Side chain swaps in a minibinder for dTTP/UTP pyrophosphatase

The target is an archaeal dTTP/UTP pyrophosphatase: MKKIILASTSPRRHELAKSMGLDFEIIPSNYKEDMTLKLDPKKLVKELAYGKAKDVAKRLNEGIIIGADTIVVYNDKILGKPKSEKDAYDMLKMLSGKTHYVYTGTAIIDLETKQEIIDLEITKVHFNELSEKEIQGYIKTGEAMDKAGAYGIQDLSSIFVKKIEGCYFNVMGFPIYNIYKNLQKLNIDIFEYERWKKRKA

The starting minibinder is: MSEAEKRIEELLEKHPFLRQIYDFLVERYKSDGDEINDEVILRYLLWGLRVSQFKAYVNANGYSMATMPYEELVKVAKRFREEQ

In silico complex, binder last:
Amino acid sequence: MKKIILASTSPRRHELAKSMGLDFEIIPSNYKEDMTLKLDPKKLVKELAYGKAKDVAKRLNEGIIIGADTIVVYNDKILGKPKSEKDAYDMLKMLSGKTHYVYTGTAIIDLETKQEIIDLEITKVHFNELSEKEIQGYIKTGEAMDKAGAYGIQDLSSIFVKKIEGCYFNVMGFPIYNIYKNLQKLNIDIFEYERWKKRKA
Amino acid sequence: MSEAEKRIEELLEKHPFLRQIYDFLVERYKSDGDEINDEVILRYLLWGLRVSQFKAYVNANGYSMATMPYEELVKVAKRFREEQ
């Protein structure tokens, strides 16, 4: 059975995937993200996902390498990390009661067959109207400053999130349906990589 | 009704938040022109449930997934997996 390797720079994503029961190997990518690339958001996120996968792939002789990159898009603009608490406030205020998108690029490289699949998953996210108390409270936690769009995608906890249209897992940056379908194209059954069986539901 | 269908109905009744995962998958099958595969849908719902259970487990240990120090996350995640 071929090894599946997640070329991730996010240790938190690693632990989440393991807790879902997926037995992937984790190899951190050394790819440096270049957000200065003059690409539209859809093309950019695919290029970044591929760069991450390719960096790990070039260091290995075998396996299936999966790279991913996730961005927040509002009014066709990429929302980066806040530059200050004021910037975080402005971002959350701007998103309040509005719709934005989560784009995740995926790249799968099969080192034995040389096949490569690059794809895109888009999820529409509707925010609740956010009160001043909610915005200020979240900013005081400090969590907004390291997150694109000033909110935590990995925490669908969302008192912020009213409704999602699209892949639920994509909001956490892990579009598993997209990955599943693309692995099928490579004759790989993702369900063979589950660690646990039958007793938990 | 198949065993998978019965299991899906039970999961959706017990865990209403899983409805969004179910609705997404059904929509994607229809848009792709594929016949609905209840076994695949069931596996996806179980993944959603485990993510929700892991989040609740982290919260029960006095943390939030968003604020938890990485080293503590690794310990709690390992413990969660061992109890499953």

All structures here, and all verdicts on whether a swap strengthens, weakens or maintains binding, are computed rather than measured.

The first design makes three swaps in the binder: Trp47Arg, Arg81Tyr and Gln84Asp. Trp47, on helix 3, lies in a hydrophobic target patch that includes Met20, Leu22, Ile176 and Phe191. Arg81, on helix 4, forms a salt bridge with the target's Glu15, while the terminal Gln84 only grazes the surface. The result is predicted to bind more weakly and is dropped. It cannot be placed reliably on the target. Putting a charge into a greasy patch is a plausible cause, though the swaps cannot be separated.

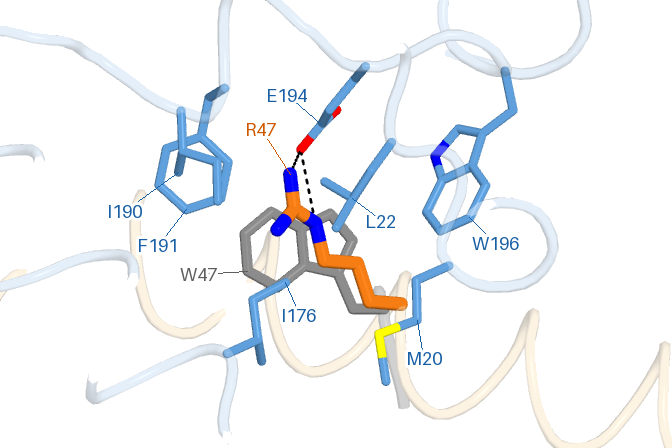
Trp47Arg, with the old side chain in gray, the new one in orange, and target residues including Met20, Ile176 and Phe191 in blue. Here and below, any dashes link polar atoms that lie close in one sampled model; only those that persist from model to model count as bonds in the text.

Tyr44Phe removes a hydroxyl from a helix 3 ring that rests against the target's Phe169, Ile176, Tyr177 and Phe191. This design is predicted to bind far more tightly and becomes the best design so far. Phe44 trades the target's Phe169 for Tyr180 and keeps the other neighbors. These largely nonpolar surroundings probably suit a bare ring, since burying a hydroxyl costs it its hydrogen bonds to water.

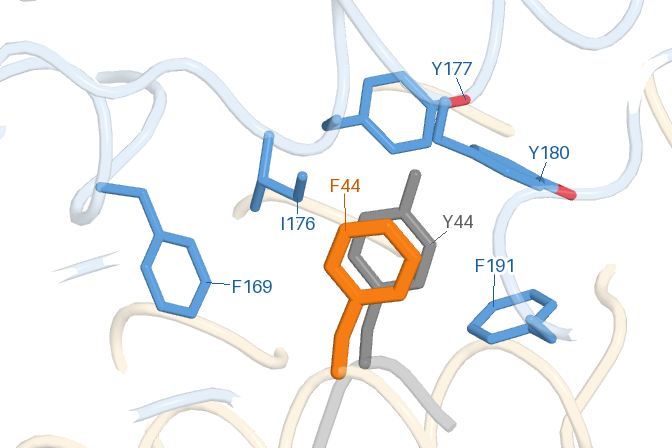
Tyr44Phe among the target's Phe169, Ile176, Tyr177, Tyr180 and Phe191.

With Phe44 in place, Phe54Leu shrinks a helix 3 residue that touches the target's Ser19. Predicted binding is about the same, so Phe54 stays. The leucine only skims the target's Glu15 and Ser19, suggesting that the ring's contact adds little.

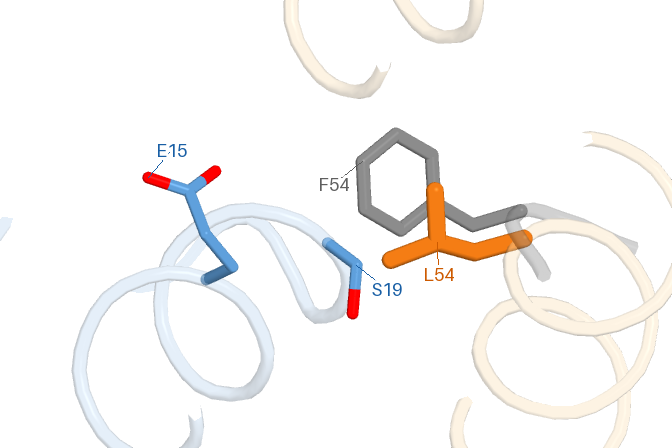
Phe54Leu beside the target's Glu15 and Ser19.

The next design pairs Gln20Ile with Arg81Glu. In the best design so far, Gln20 on helix 2 meets the target's Tyr168, and Arg81 leans on the target's Trp196. The pair is predicted to bind about as tightly and is not kept. Both contacts persist, and Ile20 also reaches the target's Ile164. The charge at position 81 seems unimportant, unless the two swaps offset each other.

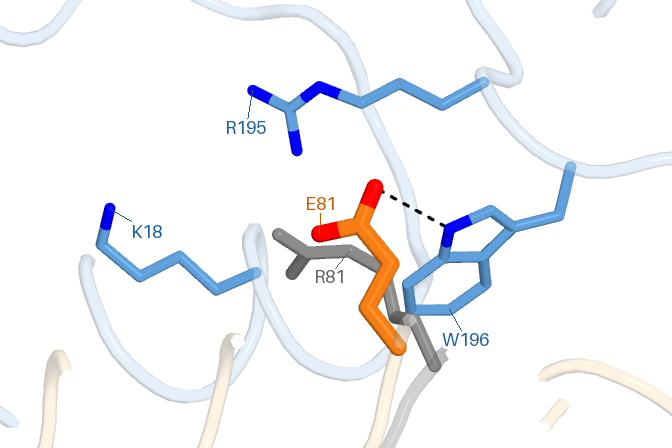
Arg81Glu with the target's Lys18, Arg195 and Trp196.

Arg43Lys alters a helix 3 residue that lies against the target's Phe191 and forms a salt bridge with its Glu194. Predicted binding holds steady, and Arg43 remains. Lysine makes both contacts too, probably because it also offers a positive charge on a long, flexible stem.

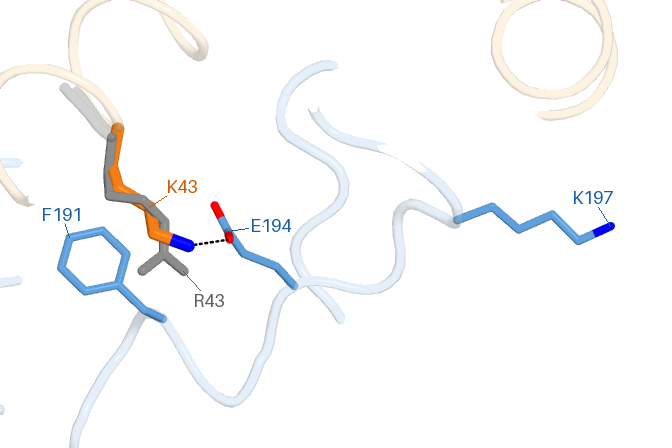
Arg43Lys with the target's Phe191, Glu194 and Lys197.

Phe54His puts a more polar ring where phenylalanine meets the target's Ser19. The design is predicted to bind about equally well and is set aside. The binder shifts, and histidine hardly reaches that serine, which again suggests a permissive position.

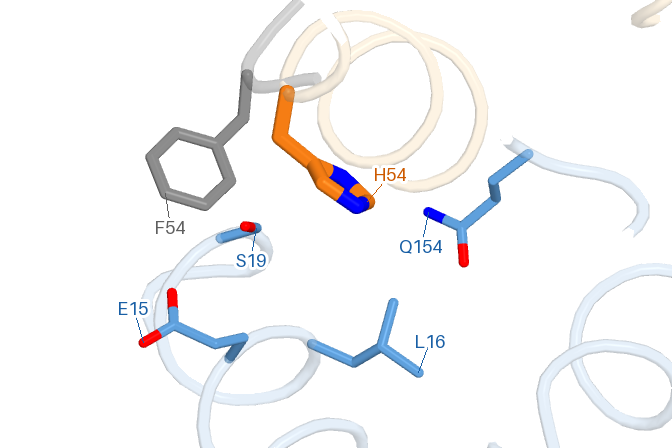
Phe54His near the target's Glu15, Leu16, Ser19 and Gln154.

Trp47Ala removes the large ring that covers the target's Met20, Leu22, Ile176, Ile190 and Phe191 and hydrogen bonds to its Glu194. This design is predicted to bind more weakly, so Trp47 stays. The binder moves, leaving Ala47 against the target's Ser19 and separating Phe44 from the target's Phe191. A methyl group is probably too small to fill the hydrophobic patch.

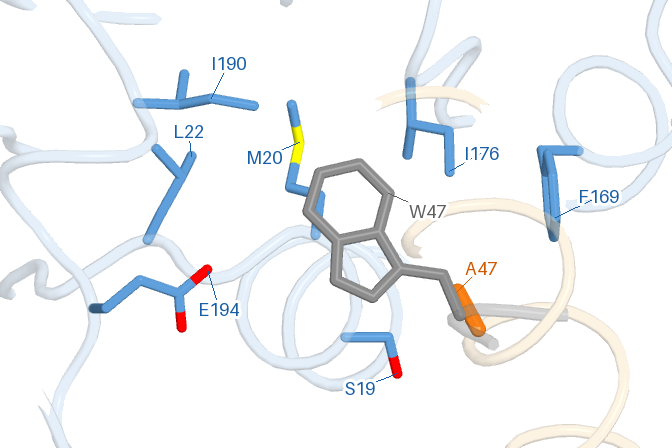
Trp47Ala with target residues including Ser19, Met20, Leu22 and Ile176.

Tyr29Met and Tyr70Asp come together. Tyr29, on helix 2, just brushes the target's Tyr180, while Tyr70, on helix 4, touches its His14. The combination is predicted to bind more tightly, and both swaps join the best design so far. Met29 settles against the target's Tyr177. Asp70 meets the target's Pro11 and forms a salt bridge with its Arg12, which also gains hydrogen bonds from the backbone of the binder's Met65 and Met68. The charge pair may steady that arginine beside the binder's loop, but the methionine contact could matter as well.

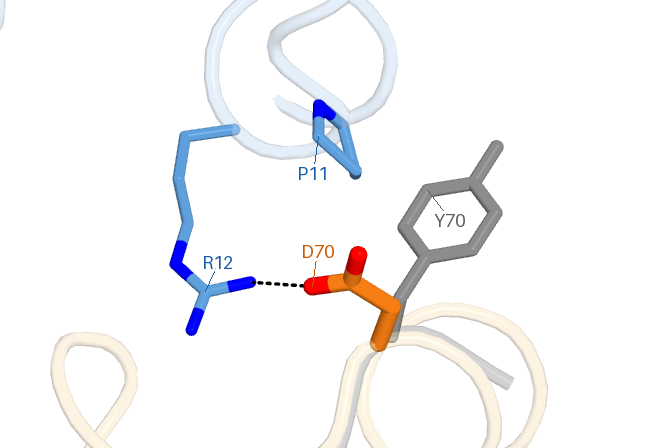
Tyr70Asp by the target's Pro11 and Arg12, with the old binder laid onto the new pose.

On helix 3, Gly48Tyr and Arg50Glu replace residues with only glancing contacts: Gly48 with the target's Phe169, and Arg50 with its Ser19 and Trp196. The design is predicted to bind more weakly and is discarded. Tyr48 reaches the target's Tyr168 and Phe169, and Glu50 pairs with its Arg199. However, the binder's Ile21, Val51 and Thr67 lose touch with the target's Phe169, Met172 and Glu143, respectively. The new contacts may come at the expense of better ones.

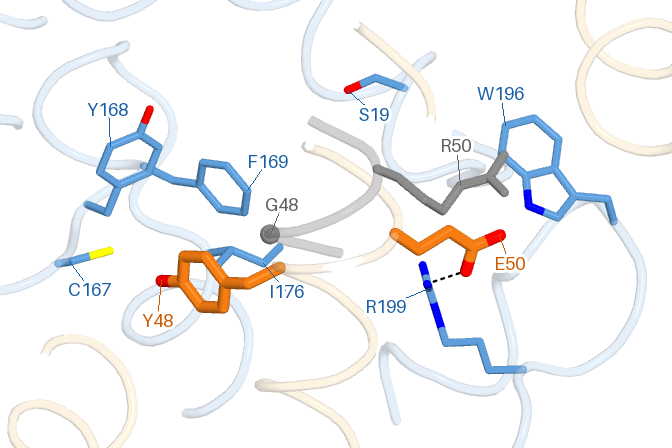
Arg50Glu and Gly48Tyr with target residues including Tyr168, Phe169, Trp196 and Arg199.

Another design combines Phe24Leu, Met65Gln and Met68Lys. Phe24, on helix 2, lies across the target's Gly166, Cys167 and Tyr177, and both loop methionines hold the target's Arg12 through their backbones. It is predicted to bind far more weakly and is dropped. No dependable model of the complex emerges. Losing the flat ring or placing a lysine near the target's arginine could each be responsible.

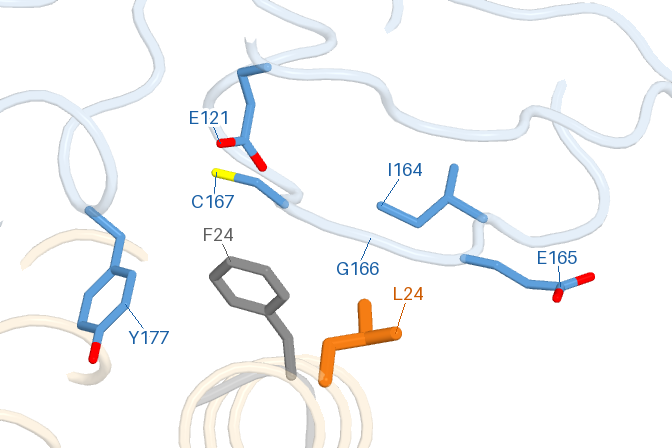
Phe24Leu with target residues including Gly166, Cys167 and Tyr177.

Phe54Leu returns, now alongside Met29 and Asp70, where Phe54 has only faint contact with the target's Ser19. Predicted binding is essentially unchanged, and the swap is not kept. Leucine again sits at the fringe of the target's Glu15 and Ser19, apparently contributing as little as the ring.

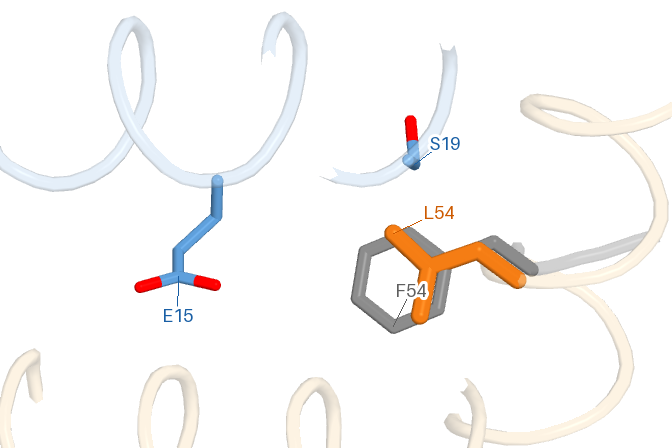
Phe54Leu next to the target's Glu15 and Ser19.

Next come Trp47Met, Arg50Ser and Met68Ile. Trp47 fills the hydrophobic patch and hydrogen bonds to the target's Glu194 and Met20 backbone. Arg50 grazes the target's Ser19 and Trp196, and the Met68 backbone holds the target's Arg12. This design is predicted to bind more tightly, and all three swaps carry forward.

Met47 nestles among the target's Met20, Phe169, Phe191 and Trp196. Ser50 hydrogen bonds to the target's Ser19 backbone and touches its Trp196, while Ile68 keeps the loop's backbone bond. The binder's Lys55 also gains a salt bridge with the target's Asp155. A flexible hydrophobic chain and a small polar neighbor may let helix 3 seat better, though no single swap can take the credit.

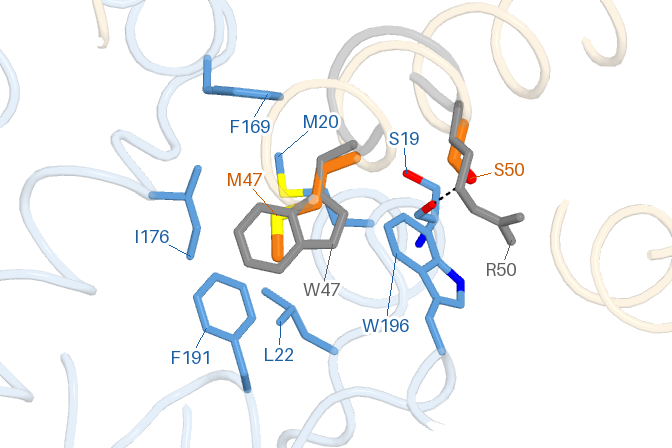
Trp47Met and Arg50Ser with target residues including Ser19, Met20, Phe191 and Trp196.

Phe24Trp, Asp32Arg and Phe44Gln are tried together. Phe24 covers the target's Gly166, Cys167 and Tyr177; Asp32, on helix 2, skirts its Tyr177 and Lys181; and Phe44 sits among its Ile176, Tyr177, Tyr180 and Phe191. The result is predicted to bind far more weakly and is rejected. Trp24 keeps the same neighbors, but Gln44 loses the target's Tyr180 and Phe191, and Arg32 lands by its Lys181 and Lys185. A polar group in a nonpolar site and repulsion between positive charges are both plausible costs.

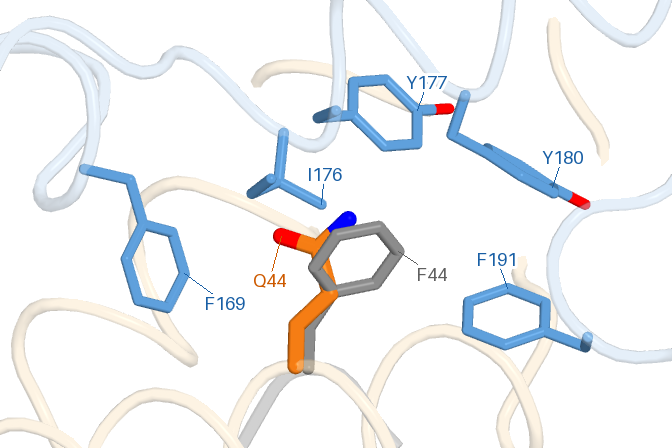
Phe44Gln among the target's Phe169, Ile176, Tyr177, Tyr180 and Phe191.

Arg28Tyr replaces a helix 2 arginine that forms a salt bridge with the target's Glu121 and lies along its Tyr177. With this one swap, the design is predicted to bind far more weakly, so Arg28 stays. The binder's placement is too uncertain to read contacts from, but tyrosine cannot supply the charge, and its rigid ring may fit poorly.

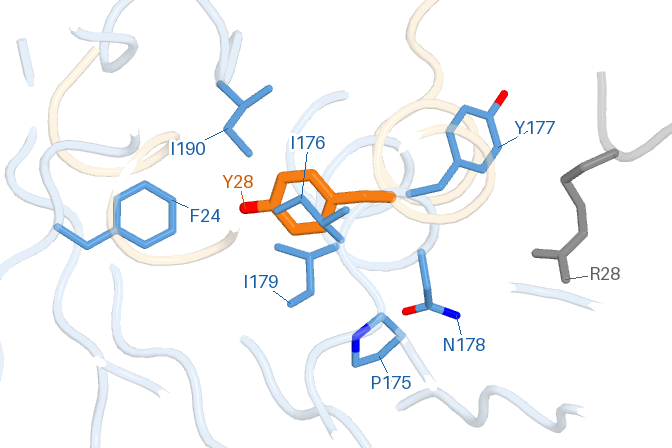
Arg28Tyr laid onto the earlier design's pose, near target residues including Pro175, Ile176, Tyr177 and Asn178.

Ser50Val and Gln84Tyr change the serine that bonds to the target's Ser19 backbone and the terminal residue that brushes its Arg199. This design is predicted to bind more weakly, and neither swap is kept. Val50 still touches the target's Ser19 but has no hydroxyl to offer, and Tyr84 finds no lasting partner. The binder shifts, parting Met47 from the target's Met20 and Lys55 from the target's Asp155. The serine's hydrogen bond may help position helix 3, though this pair does not isolate it.

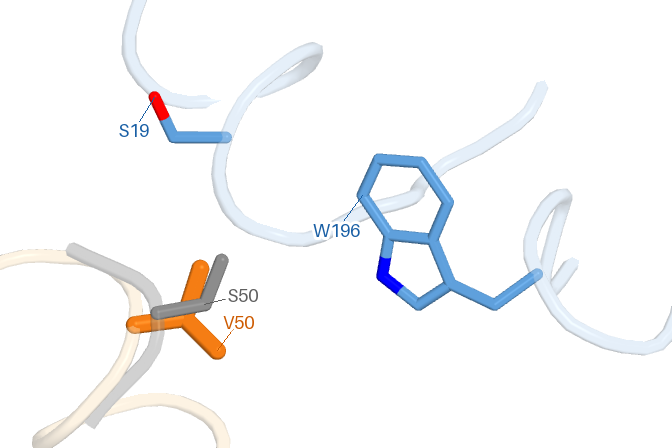
Ser50Val with the target's Ser19 and Trp196.

The best design overall carries Tyr29Met, Tyr44Phe, Trp47Met, Arg50Ser, Met68Ile and Tyr70Asp, and is predicted to bind far more tightly than the start.

Its sequence is: MSEAEKRIEELLEKHPFLRQIYDFLVERMKSDGDEINDEVILRFLLMGLSVSQFKAYVNANGYSMATIPDEELVKVAKRFREEQ

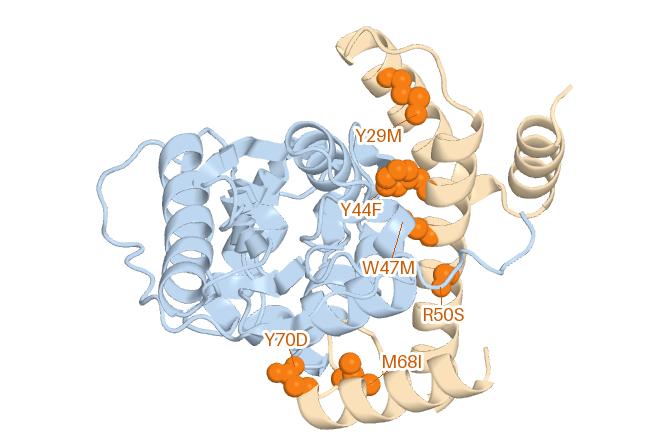
The whole final complex, with the target in pale blue, the binder in pale orange and the side chains that differ from the start as orange spheres.

The predictions favor a binder with a hydrophobic center on helix 3: phenylalanine at 44 against the target's Ile176, Tyr177, Tyr180 and Phe191, and a sizeable nonpolar side chain at 47 against its Met20. On helix 2, they favor Arg28 opposite the target's Glu121. Evidence from combined swaps is less direct, but supports the binder's Phe24 and Met29 against the target's Tyr177, a small hydrogen bond donor at 50, and a negative charge at 70 facing the target's Arg12. Binder position 43 accepts arginine or lysine, and 54 tolerates leucine or histidine.

The clearest things to avoid in the binder, by these predictions, are a hydroxyl on the ring at 44, a tiny side chain at 47 and tyrosine in place of the charge at 28. Glutamine at 44, bulk at 48 and positive charges at 32, 47 or 68 are also suspect, though each appears only alongside other swaps.